# Tracing mutations in a minibinder against Rhabdoid tumor deletion region protein 1

The binder covered a mostly helical surface, mixing hydrophobic and charged side chains, near the end of this sequence from Rhabdoid tumor deletion region protein 1 of Eptatretus burgeri.

Target sequence: MGSSTVDKCEAIMAFPRLSQQMPPTVEQDKAPLAYGQRAIPKLNEDLLSTDVKLRQQTLRSLCDMLHDHQLVTQVIKEGCVENLKYLLLDSDAVVREKTTEAFAILALSYIGSMACLKGDVIIPLSHIFEDDFTACRQNAHVVIERLSKTPQGTW

Starting binder: SRLLKIVDRFLPRIKKQFKQAQEEAKKSGDDDDASKDYIEMLALIIKQLEELQKQLKEEEESQ

Predicted starting complex, target first:
Amino acid sequence: MGSSTVDKCEAIMAFPRLSQQMPPTVEQDKAPLAYGQRAIPKLNEDLLSTDVKLRQQTLRSLCDMLHDHQLVTQVIKEGCVENLKYLLLDSDAVVREKTTEAFAILALSYIGSMACLKGDVIIPLSHIFEDDFTACRQNAHVVIERLSKTPQGTW
Amino acid sequence: SRLLKIVDRFLPRIKKQFKQAQEEAKKSGDDDDASKDYIEMLALIIKQLEELQKQLKEEEESQ
């Protein structure tokens, strides 16, 4: 009887049972995938926010999503290309850089390239060739080269 | 300019592809959506590259 109180479940149960509970922090990287398609309407809204920091962060998230070709179609259907085209005129250089990066990623696929061409983005992008910031100019060159090479999706 | 070199390199090739695609669609009489999309894509890029070429040449003259 006395030894059972010394072997109390507290010491043994505390360690093993804690490891079986869902740790809340380890799975954070899965949240971007879980929010993929459902995040797109909100991201498109936030592209036009008056808060420059929100526009910057939204563009970063959008660029990450555009690397997943399964999400590209939904980004196009939401009308994000027209908002991105408007952001080429943004006063903030980080916004312009990330916007041109988004177009460069879009131009990696046939469906993204077609959306860019239907959006008439080549002329607005060409004006970025005079941008003060090197990263903006480099991204604009990449977009126009990719759009020029992809009429069939093959070269 | 570097951009003008890109346009001058690709525009003739895309125009040739456009002419060939139109002739192939005309010969076959095949009017499927894939052939229409391809011809439309070529037309869109030709239009935009020709306008860009015009603007770049005007900019070089006006400096």

All structures and binding effects described here were predicted, not measured. Each candidate was built from and compared with the reference, the best design up to that point. Mutations always refer to the 63-residue binder.

## L42I/L52Q

In the binder's second helix, L42 rested on target P151, and L52 on target I123 and S126. The L42I/L52Q variant showed far poorer predicted binding, with no reliable pose. Polar glutamine may have suited I123 badly, but the two mutations could not be separated.

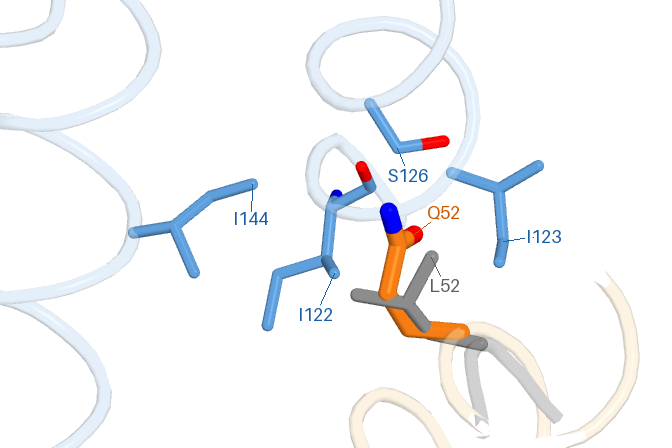
L52Q on the reference pose near I122, I123, S126 and I144, with the old side chain gray, the new one orange and target residues blue. Throughout, dashed lines are the polar contacts of just the one model drawn; only those that persist from model to model count as bonds in the text.

## F10Y

F10, in the first helix, lay against target S148, K149 and W155. For F10Y, the prediction was an affinity gain, making it the reference. Tyrosine traded W155 for E145, while binder I6 reached target H141. A hydroxyl-bearing ring probably suited this polar patch better.

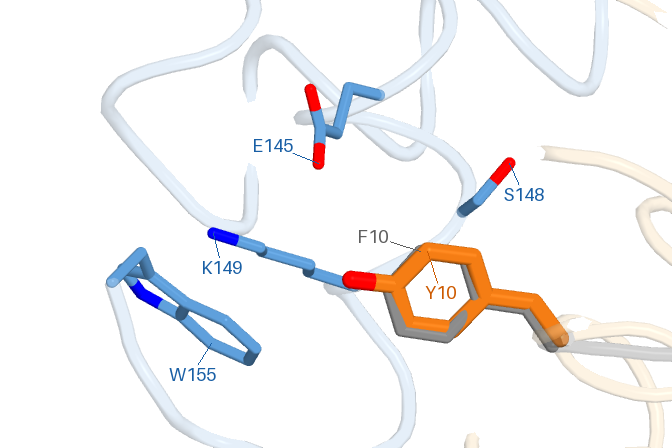
F10Y with target E145, S148, K149 and W155.

## L52E

L52 covered target I123 and S126. When L52E was applied, contact was expected to weaken sharply, and no dependable pose emerged. Like glutamine earlier, glutamate put a polar group beside I123, suggesting that this spot needed hydrophobic cover.

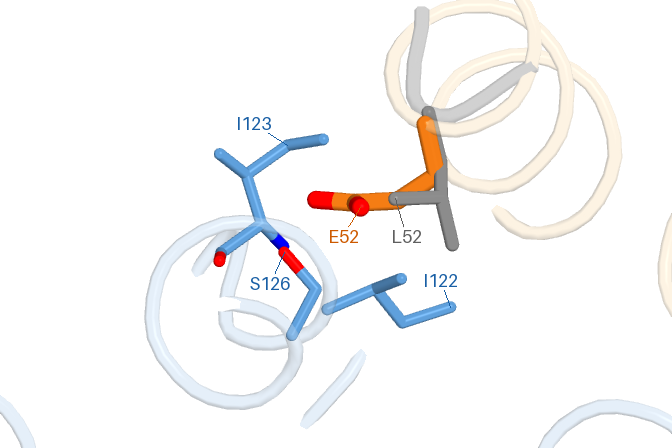
L52E on the reference pose near target I122, I123 and S126.

## Q17I

Q17, in the first helix, only grazed target P151 and Q152. The Q17I variant showed much poorer predicted binding and could not be placed with confidence. Such faint contacts did not explain the loss.

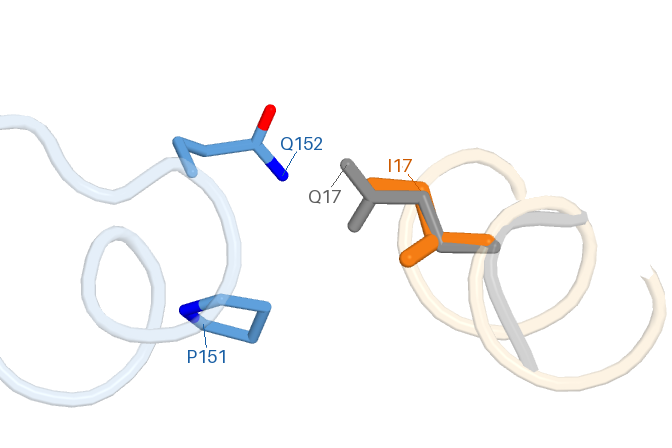
Q17I on the reference pose near target P151 and Q152.

## I6Q/D37M

I6 leaned on target H141, while D37, in the second helix, skimmed target Y110 and M114. For I6Q/D37M, the forecast was an affinity loss. M37 settled against Y110, and both it and binder Y38 made backbone hydrogen bonds with that residue. However, Q6 hardly reached H141, and binder Y10 lost target K149. Looser first-helix packing may have outweighed the gains.

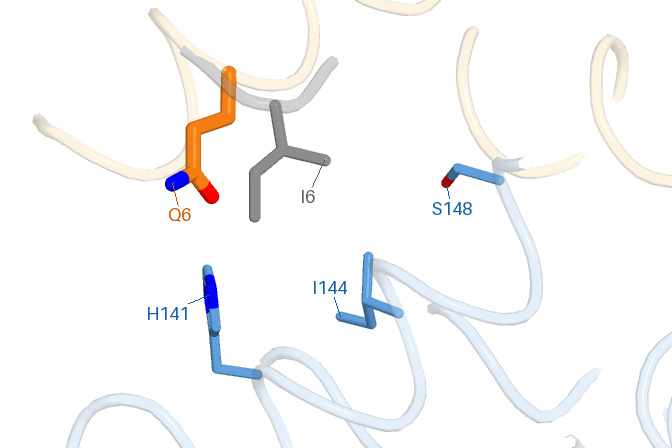
I6Q with target H141, I144 and S148.

## I45P

I45, midway along the second helix, sat against target L117 and P151. With I45P, contact was expected to weaken severely, and the model found no trustworthy pose. Proline lacks a backbone amide hydrogen, so it probably distorted the helix besides removing hydrophobic bulk.

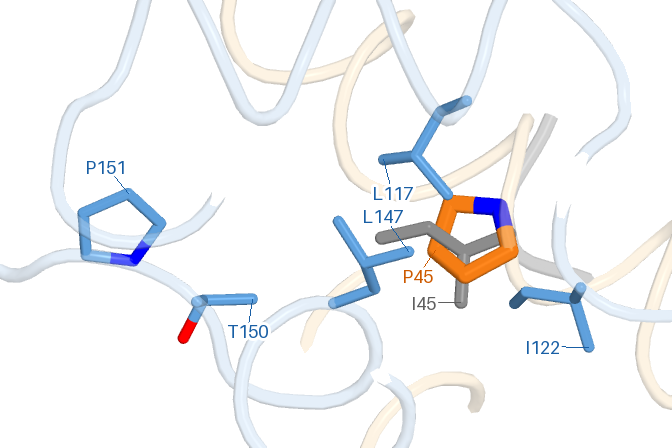
I45P on the structure near target L117, I122, L147, T150 and P151.

## R13Y/M41V

R13, in the first helix, brushed target Q152, while M41, in the second, nestled among target Y110, M114, T150 and P151. The R13Y/M41V variant showed far poorer predicted binding, without a credible pose. Valine's shorter reach was a plausible cause, though tyrosine could also have contributed.

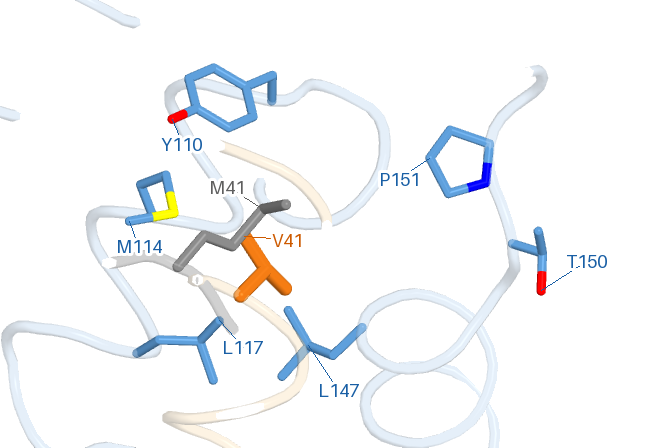
M41V with target Y110, M114, L117, L147, T150 and P151.

## D37E

D37 lay at the fringe of target Y110 and M114. For D37E, predicted affinity was about level, so the reference stayed. The longer side chain rested on both residues, and binder R9 formed a salt bridge with target E145. These additions brought no clear benefit.

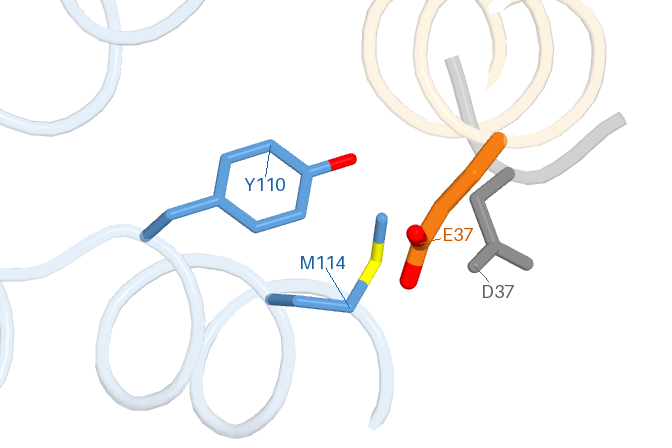
D37E with target Y110 and M114.

## R13E/D37Q

R13 had only a glancing contact with target Q152, as did D37 with target Y110 and M114. When R13E/D37Q was applied, binding was expected to strengthen, and this candidate became the reference. E13 made no lasting contact, and Q37 remained marginal. Redistributed charge may have helped, but the contacts explained little, and neither mutation was tested alone.

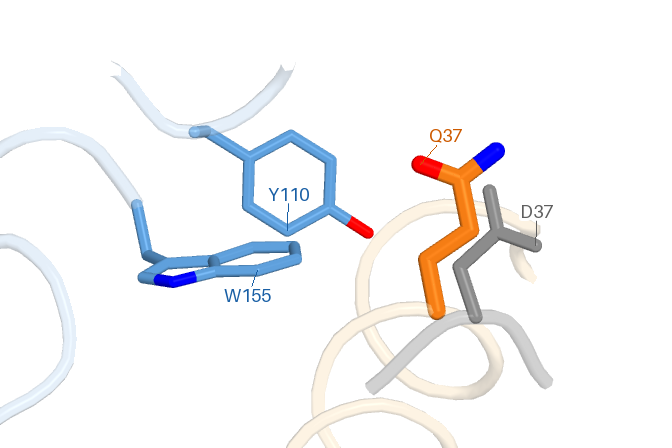
D37Q with target Y110 and W155.

## I14M

I14, in the first helix, pressed against target S148. The I14M variant showed poorer predicted binding. Methionine met target P151 instead, perhaps because its longer chain fitted poorly beside the small serine.

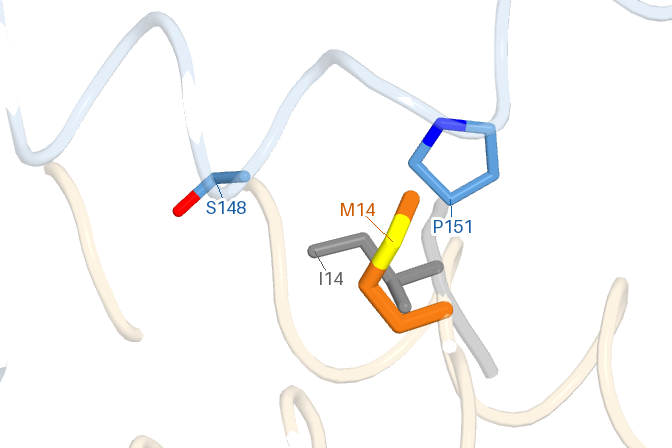
I14M with target S148 and P151.

## M41V

M41 spanned target Y110, M114, T150 and P151. For M41V alone, the prediction was an affinity loss. Valine kept Y110 and M114 and picked up L117, but left T150 and P151 as the pose shifted. Binder Y10 exchanged target S148 and K149 for I144 and a hydrogen bond to H141, while binder Q37 settled on Y110. As the earlier pair had suggested, a short, branched residue seemed unable to replace methionine.

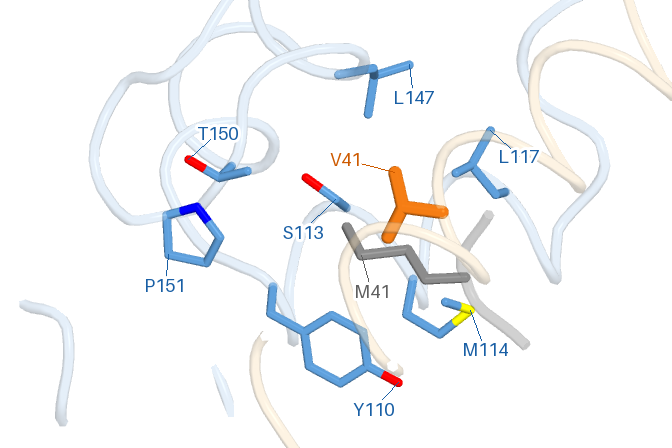
M41V with target Y110, S113, M114, L117, L147, T150 and P151.

## Y38A

Y38, in the second helix, lay against target W155. With Y38A, contact was expected to weaken. Alanine lost hold of the target, and binder Y10 lost target K149. Binder Q37 gained target Y110 and binder E40 formed a salt bridge with target K118, but these apparently could not replace the aromatic packing.

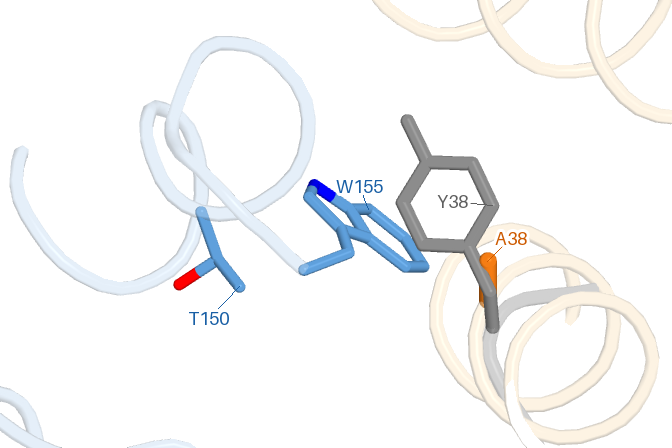
Y38A with target T150 and W155.

## E40R

E40, in the second helix, lightly touched target M114 and K118. The E40R variant showed far poorer predicted binding and had no convincing pose. Placing a positive charge near K118 may have caused repulsion.

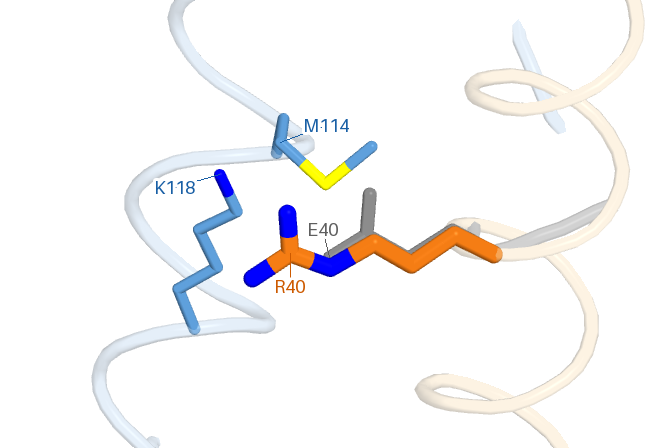
E40R on the reference pose near target M114 and K118.

## I14T

I14 still rested on target S148. For I14T, the prediction was a large affinity gain, and it became the reference. Threonine only grazed S148, while binder L49 lost target I122 and binder L52 lost target S126. These contacts did not explain the gain. Given the methionine result, a smaller, more polar residue may simply have fitted better.

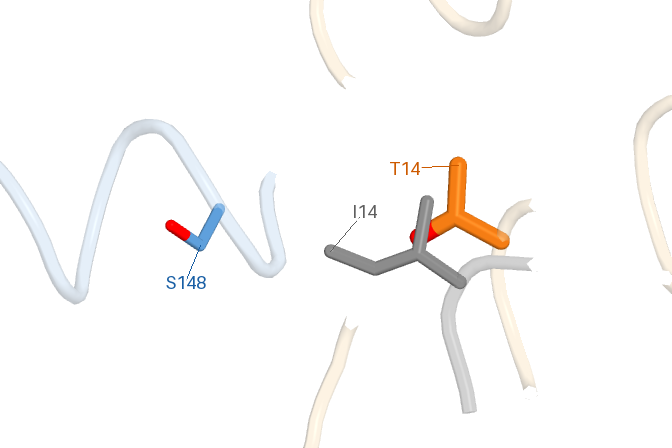
I14T with target S148.

## E40D

E40 remained just within reach of target M114 and K118. When E40D was applied, contact was expected to weaken greatly. Aspartate brushed only M114. Together with E40R, this suggested that both negative charge and the length to approach K118 mattered.

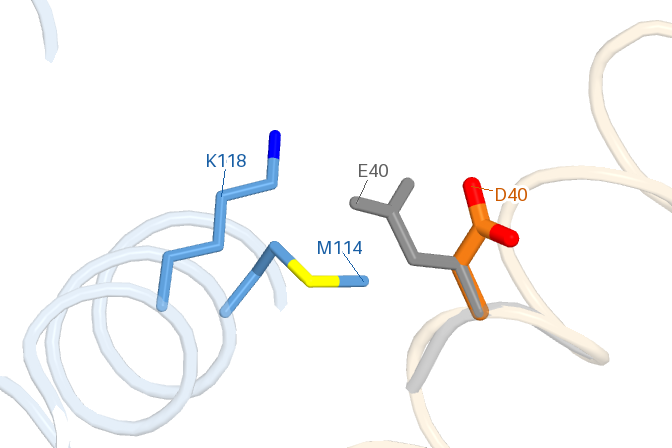
E40D with target M114 and K118.

## Q17N

Q17 now had no persistent contact with the target. The Q17N variant showed essentially unchanged predicted binding and was not kept. Asparagine touched and hydrogen-bonded to target T150, perhaps merely replacing bonds to water. Unlike isoleucine earlier, it preserved the position's polarity.

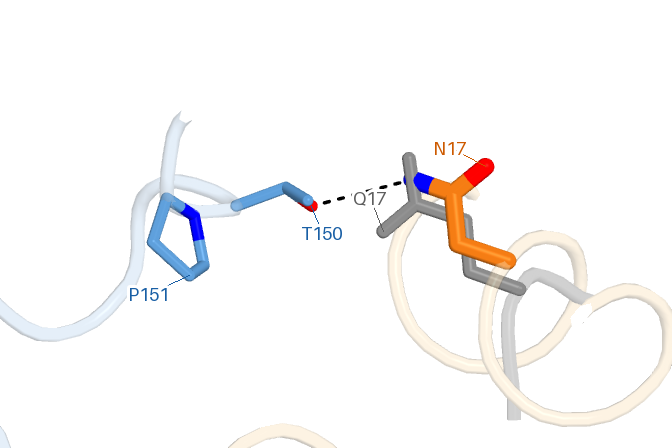
Q17N with target T150 and P151.

## A34D

A34, in the second helix, stood clear of the target. For A34D, predicted affinity was about the same, leaving the reference in place. Aspartate also stayed clear, so its charge probably faced solvent.

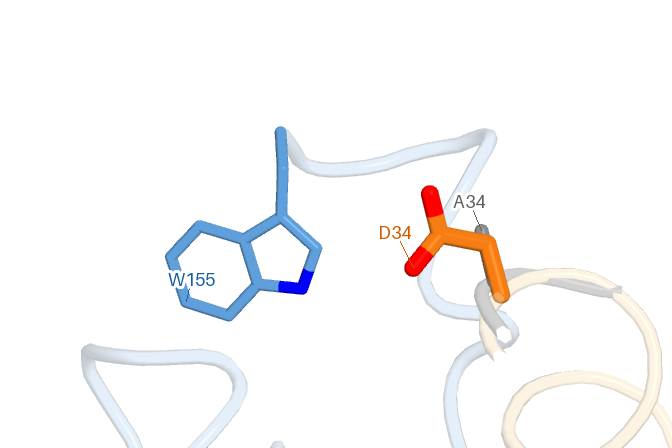
A34D with target W155.

## The final design and what the target favors

The best design carried F10Y/R13E/I14T/D37Q. It had a confidently modelled interface and far better predicted binding than the start.

Final binder: SRLLKIVDRYLPETKKQFKQAQEEAKKSGDDDDASKQYIEMLALIIKQLEELQKQLKEEEESQ

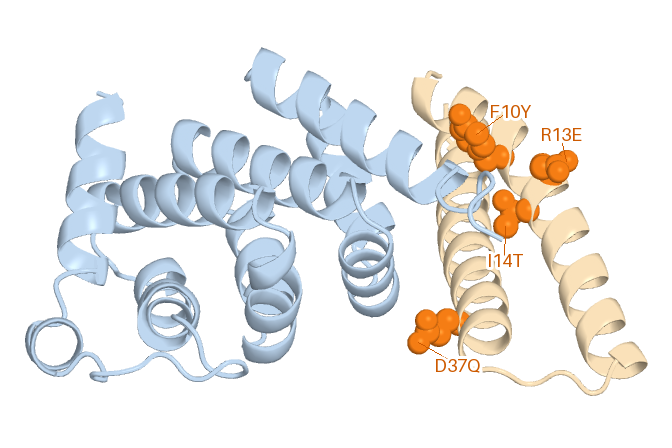
The final complex, with the target pale blue, the binder pale orange and side chains changed from the start as orange spheres.

The predictions favored a hydrophobic face on the binder's second helix: an aromatic Y38 against target P151 and W155, a long M41 against target Y110, S113, M114 and L117, I45 against target L117 and S148, and L52 over target I123. Binder Q48 hydrogen-bonded to the target backbone at L117, V121 and I122, and binder K47 paired with target D120, though neither was varied.

On the first helix, the models preferred tyrosine at position 10, which finally hydrogen-bonded to target E145 and lay against S148 and K149. They also favored small, polar threonine at 14 and a polar residue at 17. Binder L3 and I6 added hydrophobic contacts with target F129 and I144, respectively.

The predictions argued against proline at binder position 45, polar residues at 52, shortening 38 or 41, methionine at 14, and arginine or aspartate in place of E40. Extra contacts did not reliably improve predicted binding, and some lightly touching positions proved highly sensitive.